Nanobody substitutions against a HicB-like antitoxin

The target is a HicB-like antitoxin of toxin-antitoxin system domain-containing protein, possibly a single domain of it: MEYTAILHPAEEGGYWAEVPALPGCFSQGENIEQTLANVREAIEAHLEGLKQEGREFPAEGGLVFAKVEITSP

The starting binder is a nanobody (VHH): QVQLVESGGALVQPGGSLRLSCAASGFFISINTTRWYRQAPGKEREWVAGILSALGITSYEDSVEGRFTISRDDARNTVYLQMNSLKPEDTAVYYCAADIRLLDGRLYNYWGQGTQVTVSS

Modelled complex:
Amino acid sequence: MEYTAILHPAEEGGYWAEVPALPGCFSQGENIEQTLANVREAIEAHLEGLKQEGREFPAEGGLVFAKVEITSP
Amino acid sequence: QVQLVESGGALVQPGGSLRLSCAASGFFISINTTRWYRQAPGKEREWVAGILSALGITSYEDSVEGRFTISRDDARNTVYLQMNSLKPEDTAVYYCAADIRLLDGRLYNYWGQGTQVTVSS
């Protein structure tokens, strides 16, 4: 089972991550590898909380990332 | 021992403001991620805003960005949600939540009991 994580560079260094299918599921780290490990733990905690409440795991909807070419001004 | 207690919910008119508080005990908000969620009648609970501990990064759901501000006071171990320009669709029970690492090394998701915000004429 996989969820998409979006990692953002932090202004003071390192990264923070968000998980589109799990709004409010965040994590942070000093580098990409640490941030991914931390967000995995945050996802697991979020899902365990849902399981204990008897709620279903959210399905990740389709995500499309695209570059749009523009005409130079 | 881990406890989150929300307060500050009230009845306000559209366009008004409220400040919610989330007092934490049994852990430090300065090293944990804390979040606000809300649940309107007949709807699923939705995320509103979050503050990431070590970096102090704040993030907001699109419909509240520019109107709501999350902040923290580490000395009081309290997270705040300043809500401005309130609309009827902001009516909900607002919950505070945090991810806490316990002594078994695992990360657990904790929730407060909620505070009612009603925006009505």
């Amino acid at each position: 089972m996989e969820y998409t994580a979006i990692l953002h560079p932090a202004e003071e260094g390192g990264y923070w991550a968000e998980v589109p299918a799990l709004p409010g599921c965040f994590s942070q780290g000093e580098n990409i590898e640490q941030t991914l490990a931390n967000v995995r733990e945050a996802i697991e905690a979020h899902l365990e909380g849902l399981k204990q409440e008897g709620r279903e795991f959210p399905a990740e909807g389709g995500l499309v990332f695209a570059k749009v070419e523009i005409t130079s001004p | 021992q881990v406890q989150l207690v929300e307060s500050g919910g009230a009845l306000v008119q559209p366009g008004g403001s409220l400040r919610l508080s989330c007092a934490a005990s049994g852990f430090f908000i300065s090293i944990n991620t804390t979040r606000w969620y809300r649940q309107a009648p007949g709807k699923e609970r939705e995320w509103v805003a979050g503050i990431l501990s070590a970096l102090g990064i704040t993030s907001y759901e699109d419909s509240v960005e520019g109107r709501f501000t999350i902040s923290r006071d580490d000395a009081r171990n309290t997270v705040y949600l300043q809500m401005n320009s309130l609309k009827p669709e902001d009516t909900a029970v607002y919950y505070c939540a945090a991810d806490i690492r316990l002594l078994d090394g695992r990360l657990y998701n904790y929730w407060g009991q909620g505070t009612q915000v009603t925006v009505s004429s």

The site spans a strand surface carrying target Ala10, Trp16, Phe26 and Gln28, a loop at Pro23 and Gly24, and a helical stretch from Glu41 to Glu53. In the starting design, binder Thr33 of CDR1 and Leu52, Leu55, Ile57 and Ser59 of CDR2 cover the strands, while Arg35 and Trp47 meet the loop. Binder Arg101 and Leu107 of CDR3, along with framework Arg45, face the helical part. Numbering is sequential along each chain and follows no antibody scheme.

All structures and outcomes here are computed, and none comes from an assay. Each trial makes its substitutions in the reference, the best design so far, and is compared with it.

Trial 1, Leu55→Thr: predicted binding deteriorates versus the reference. Binder Leu55 lies against target Ala10 and Gln28, and with threonine the complex cannot be modelled reliably. Threonine is shorter and more polar, so it may fail to reach the strand surface that leucine covers.

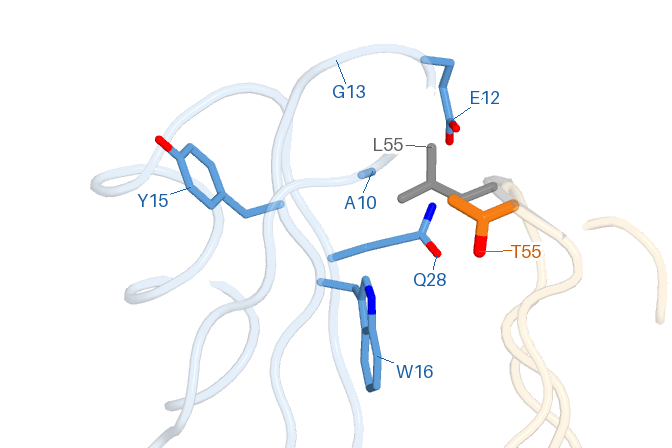
Binder Leu55→Thr near target Ala10, Trp16 and Gln28, with the old side chain in gray, the new one in orange and target residues in blue. Here and below, any dashes link polar atoms that lie close in one sampled model; the text goes by what most predictions agree on, which may be fewer bonds.

In trial 2, the Thr33→Pro change seems to hurt predicted binding. Binder Thr33 rests on target Phe26, while the proline variant has no dependable placement. Proline restricts the backbone and removes its amide hydrogen, which could distort CDR1 where it meets the aromatic ring.

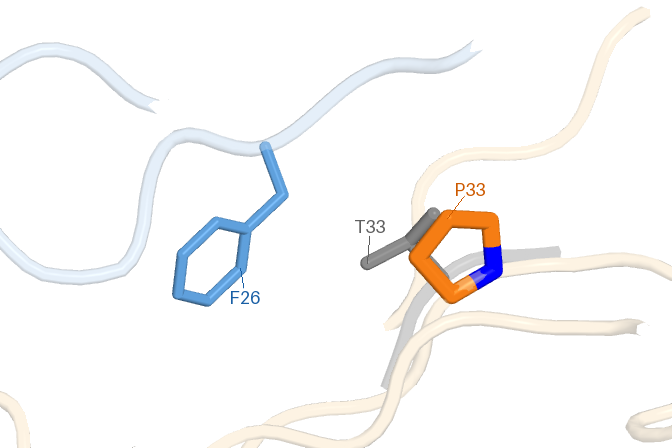
Binder Thr33→Pro beside target Phe26.

Trial 3 evaluates Leu52→Tyr, and the result is a looser predicted binder than the reference. Binder Leu52 sits among target Trp16, Phe26 and Gln28, a largely nonpolar setting suited to an aliphatic side chain. The variant's contacts are uncertain, but a rigid phenol ring may be too large for this space.

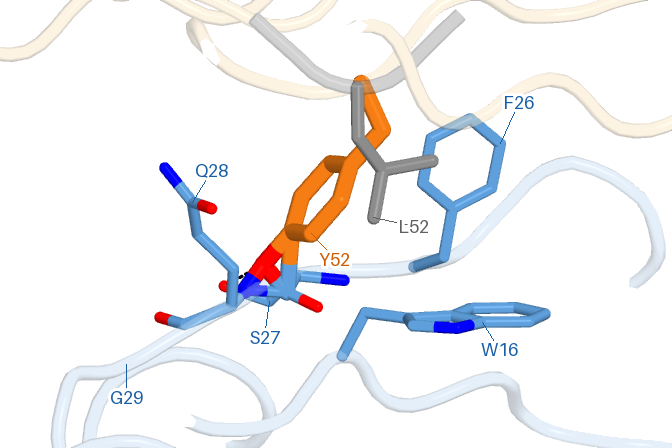
Binder Leu52→Tyr among target Trp16, Phe26, Ser27 and Gln28.

Trial 4, Ala54→Lys/Leu55→His: predicted binding holds steady. Binder Ala54 only grazes target Gln28, and lysine does little more, brushing Gln28 and Glu30. His55 exchanges leucine's packing on target Ala10 and Gln28 for a hydrogen bond to Glu12, and binder Ser53 gains one to target Gln28. The polar contacts may offset the lost packing. Neither substitution is kept.

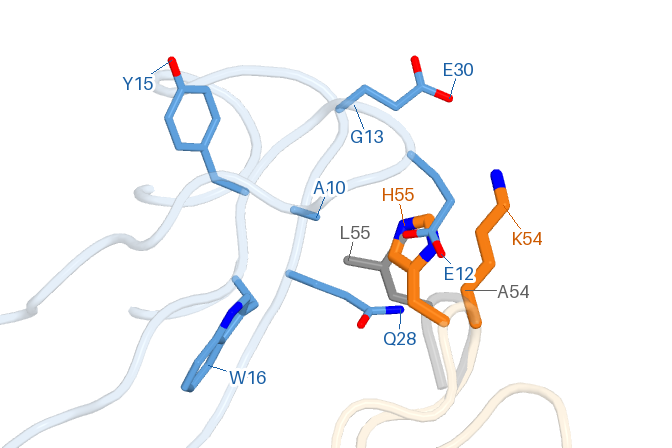
Binder Ala54→Lys/Leu55→His with target Ala10, Glu12, Gln28 and Glu30.

In trial 5, the Ala54→Arg change seems to do nothing to predicted binding. Like alanine, the arginine makes only glancing contact with target Gln28. The hydrogen bond from binder Ser53 to that glutamine appears again, without a net benefit. The starting design remains the reference.

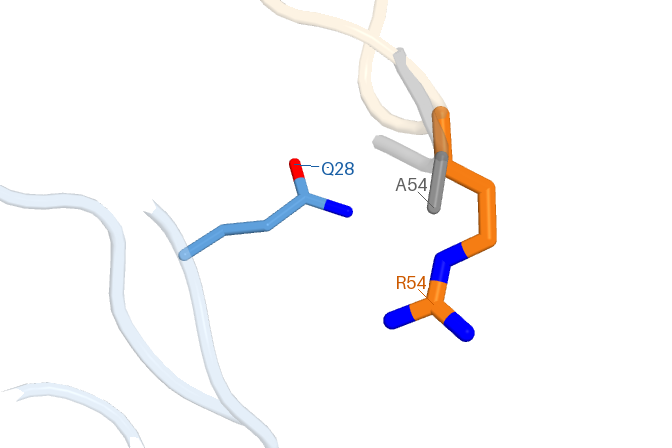
Binder Ala54→Arg beside target Gln28.

Trial 6 tests Leu52→Tyr/Ser59→Arg, and the variant is expected to bind more loosely than the reference. Binder Leu52 and Ser59 both touch target Phe26, and no trustworthy arrangement emerges once both are enlarged. Crowding around that ring is plausible, but Tyr52 is already unfavorable alone, so the effect of Arg59 is unknown.

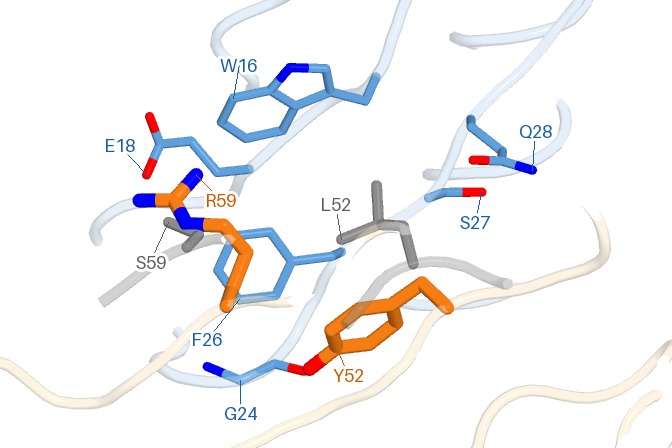
Binder Leu52→Tyr/Ser59→Arg with target Trp16, Glu18, Phe26 and Gln28.

Trial 7, Leu107→Val: computed binding deteriorates versus the reference. Binder Leu107 lies along the target helix at Glu41, Ala42 and Ala45, and the valine variant cannot be placed with confidence. Alanines offer a low, nonpolar surface that a partner must reach toward, and valine is probably too short to do so.

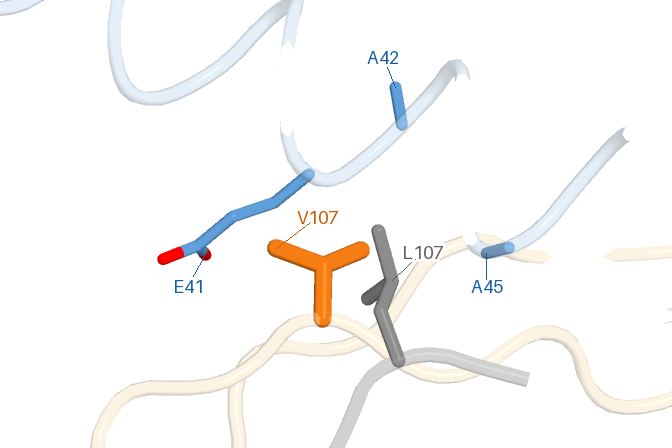
Binder Leu107→Val facing target Glu41, Ala42 and Ala45.

In trial 8, the Leu52→Phe/Leu55→Gly change seems to weaken modelled binding. Together these binder leucines cover target Ala10, Trp16, Phe26 and Gln28, and their replacement leaves the binding geometry unresolved. The ring at 52 could crowd the site, while glycine at 55 removes a side chain and may loosen the loop. Either or both could be responsible.

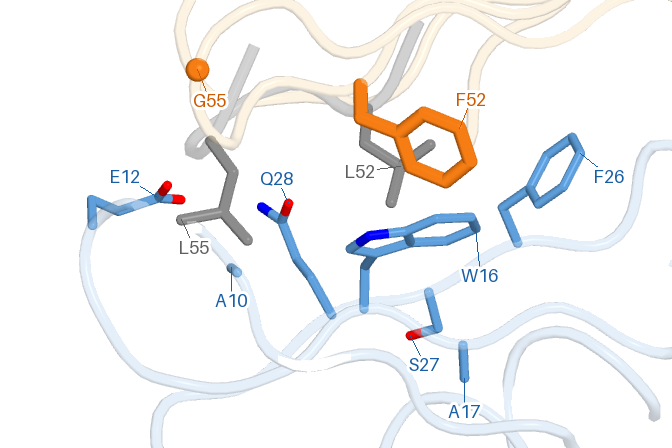
Binder Leu52→Phe/Leu55→Gly with target Ala10, Trp16, Phe26 and Gln28.

Trial 9 evaluates Arg101→Thr, which gives a looser predicted binder than the reference. Binder Arg101 forms a salt bridge with target Glu41. The variant's model is too uncertain to show contacts, but threonine has neither the charge nor the length for that pairing, making its loss a likely cause.

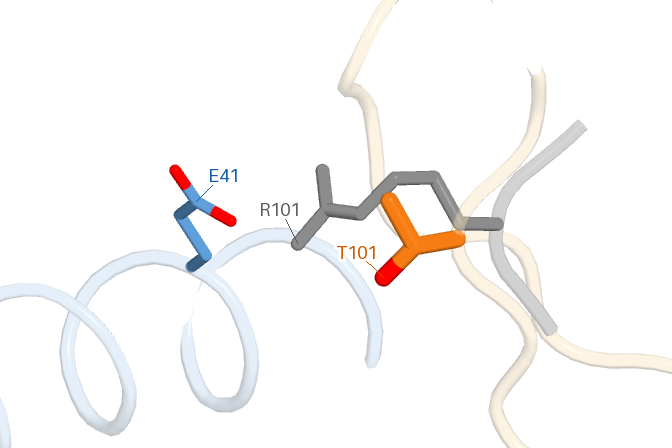
Binder Arg101→Thr beside target Glu41.

Trial 10, Tyr108→Val: predicted binding holds steady versus the reference. Both side chains at this CDR3 position only skim target Ala45, which suggests that the aromatic ring contributes little to the interface. The substitution is not carried forward.

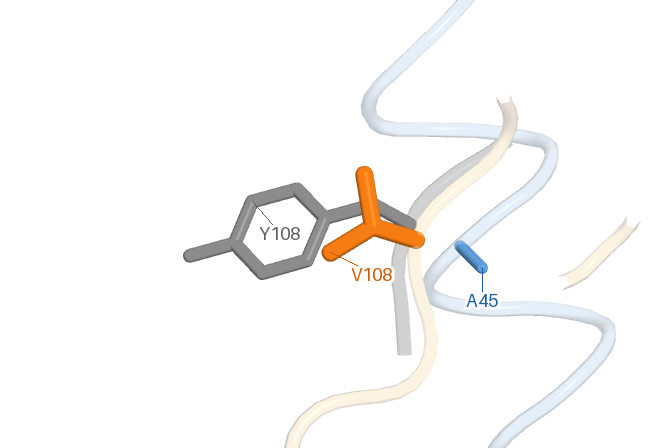
Binder Tyr108→Val near target Ala45.

In trial 11, the Asn32→Asp change seems to help predicted binding greatly. Neither residue at this CDR1 position keeps a lasting contact with the target. Elsewhere, binder Leu52 gains packing against target Ser27, and binder Asn109 against target Ala45. Aspartate adds a negative charge with almost no change in shape and may alter how the loop settles, though the contacts do not establish a mechanism. The Asp32 design becomes the reference.

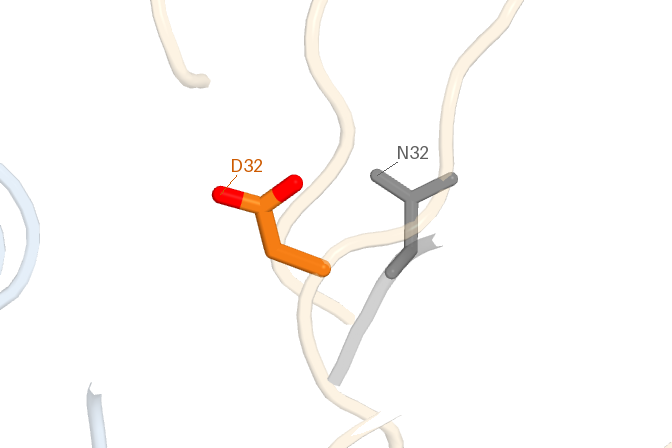
Binder Asn32→Asp, with no target residue near enough to be drawn.

Trial 12 tests Gly50→Tyr, and the variant is predicted to bind far more loosely than the new reference. Binder Gly50, in CDR2, lies just within reach of target Phe26, and tyrosine yields no credible model of the complex. The absence of a side chain here may be what lets the target's ring approach properly.

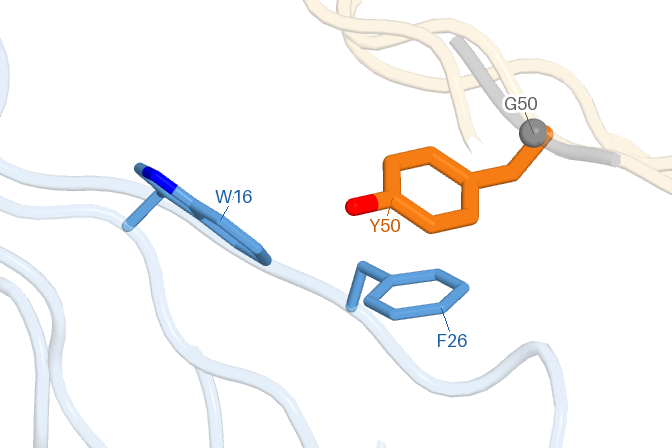
Binder Gly50→Tyr with target Trp16 and Phe26.

Trial 13, Ala54→Arg: predicted binding improves over the reference, which now carries Asp32. Arginine packs against target Gln28, where alanine makes only a faint contact. Binder Arg35 gains contact with target His46, binder Leu55 meets target Trp16, and binder Leu107 adds a backbone hydrogen bond to target Glu41. In exchange, binder Arg35 and Tyr37 lose hydrogen bonds to the target backbone at Gly24 and Pro23, respectively, and binder Trp47 leaves target Phe26.

Changes this widespread suggest that the whole binder settles differently. The same substitution is neutral in trial 5, so its effect appears to depend on the surrounding sequence. Arg54 joins Asp32 in the reference.

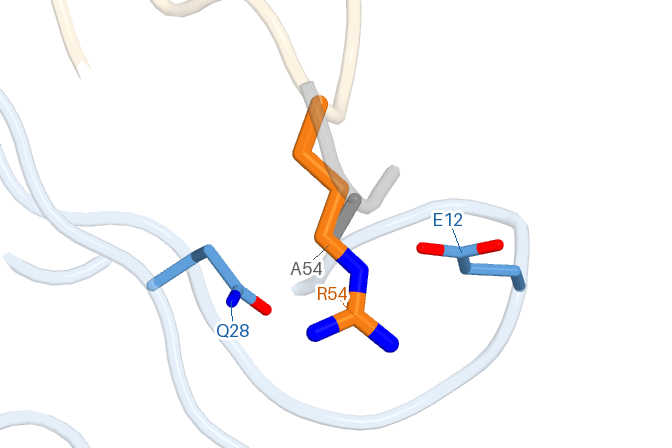
Binder Ala54→Arg near target Glu12 and Gln28.

In trial 14, the Arg54→Lys/Leu107→Val change seems to hurt predicted binding badly. Lys54 retains only a light touch on target Gln28. Val107 scarcely reaches target Glu41, losing leucine's backbone hydrogen bond and its packing along the helix. Binder Arg35, Asn109 and Trp111 also lose their packing on target His46, Gly49 and Glu53, respectively, although binder Leu52 gains contact with target Trp16. The losses along the helix and the result of trial 7 implicate valine, but lysine may contribute too.

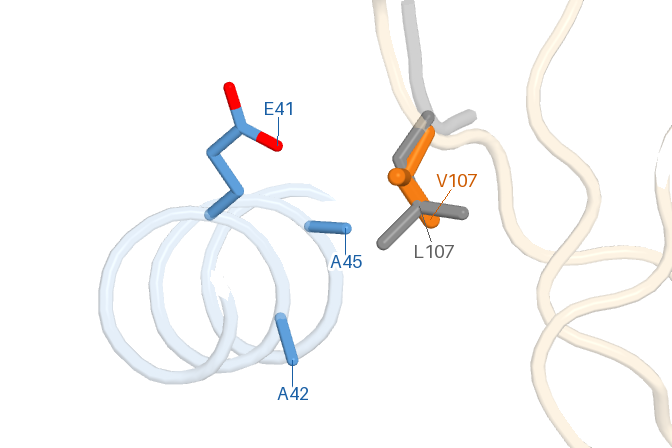
Binder Leu107→Val with target Glu41, Ala42 and Ala45.

Trial 15 evaluates Gly50→Pro, and the result is a far looser predicted binder than the reference. Glycine sits at the edge of target Phe26, and with proline the binder's position is uncertain. Proline adds bulk and constrains the backbone. Taken with the tyrosine result, this suggests that the position needs glycine's small size, its backbone freedom, or both.

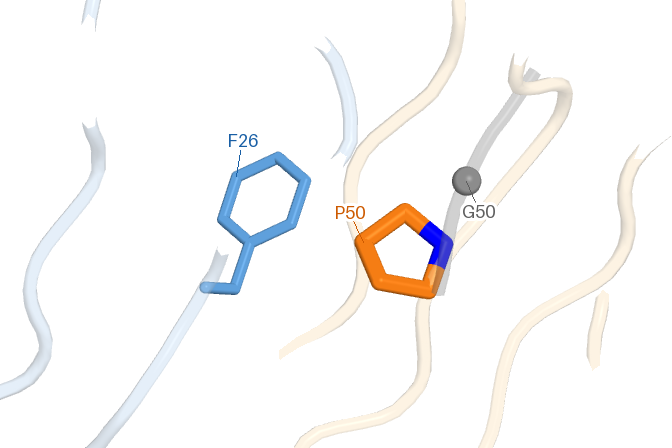
Binder Gly50→Pro beside target Phe26.

Trial 16, Arg54→Ala/Tyr108→Lys: computed binding improves over the reference. The restored alanine keeps the packing on target Gln28, and neither tyrosine nor lysine at 108 has a persistent target contact. Binder Leu107 loses its backbone hydrogen bond to target Glu41, so the contacts do not explain the gain. However, this design differs from that of trial 11 only by Lys108, which supports a benefit from lysine when Ala54 is present. Whether removing Arg54 itself helps is unknown. The variant becomes the reference.

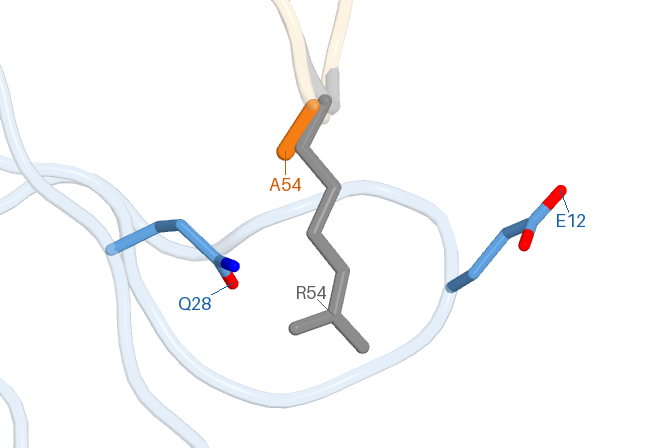
Binder Arg54→Ala near target Glu12 and Gln28.

In trial 17, the Gly50→Gln/Ile57→Val change seems to weaken predicted binding sharply. Gln50 presses against target Phe26, which glycine hardly touches, and Val57 preserves isoleucine's contact with target Trp16. Binder Asp32 gains a backbone hydrogen bond to target Gln28, binder Arg35 bonds to the backbone of target Gly24, and binder Trp47 returns to target Phe26. On the helix, however, binder Arg35, Leu107 and Asn109 lose their packing on target His46, Ala45 and Gly49, respectively.

A side chain at 50 may tip the binder away from the helix even as contacts form on the strands. That would fit the other glycine replacements, although Val57 is never tested alone. The reference is unchanged.

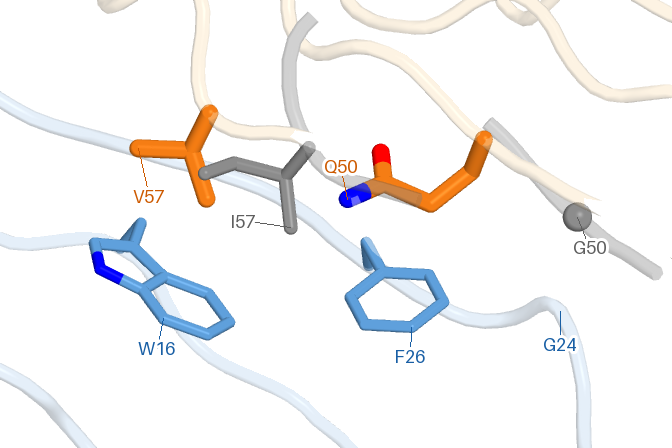
Binder Gly50→Gln/Ile57→Val with target Trp16, Gly24 and Phe26.

The best design overall comes from trial 16 and differs from the start by Asn32→Asp/Tyr108→Lys. Its predicted binding is far better than the starting design's, and its interface is modelled with moderate confidence.

Its sequence is: QVQLVESGGALVQPGGSLRLSCAASGFFISIDTTRWYRQAPGKEREWVAGILSALGITSYEDSVEGRFTISRDDARNTVYLQMNSLKPEDTAVYYCAADIRLLDGRLKNYWGQGTQVTVSS

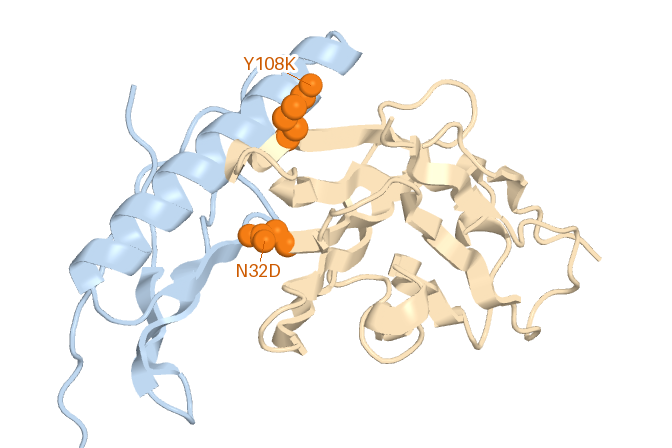
The final complex, with the target in pale blue, the binder in pale orange and the side chains from Asn32→Asp/Tyr108→Lys as orange spheres.

The predictions favor a binder that covers the target's strands while staying close to its helix. On the strands, they favor small or aliphatic side chains: binder Thr33 on target Phe26, Leu52 across target Phe26, Ser27 and Gln28, and Leu55 and Ile57 on target Trp16. Binder position 54 can meet target Gln28 with alanine or arginine. Position 55 appears to need reach, with histidine tolerated alongside Lys54. Binder Trp47 covers the target loop at Pro23 and Gly24, and binder Arg35 spans target Gly24 and His46.

Along the helix, the models favor a leucine at binder position 107 against target Glu41, Ala42 and Ala45, and long, positive side chains at 101 and 45 to pair with target Glu41 and Glu53. Binder Arg45 also makes a backbone hydrogen bond to target Arg55, though this brings like charges close. Binder Asn109 rests on target Gly49, while binder Trp111 bonds to that glycine's backbone and lies against target Glu53. Away from direct contact, aspartate at 32 and lysine at 108 are preferred.

The predictions argue against replacing binder Gly50, putting proline at 33 or an aromatic ring at 52, and shortening the side chains at 55, 101 or 107. They also suggest that extra contacts on the strands are a poor trade for lost packing on the helix.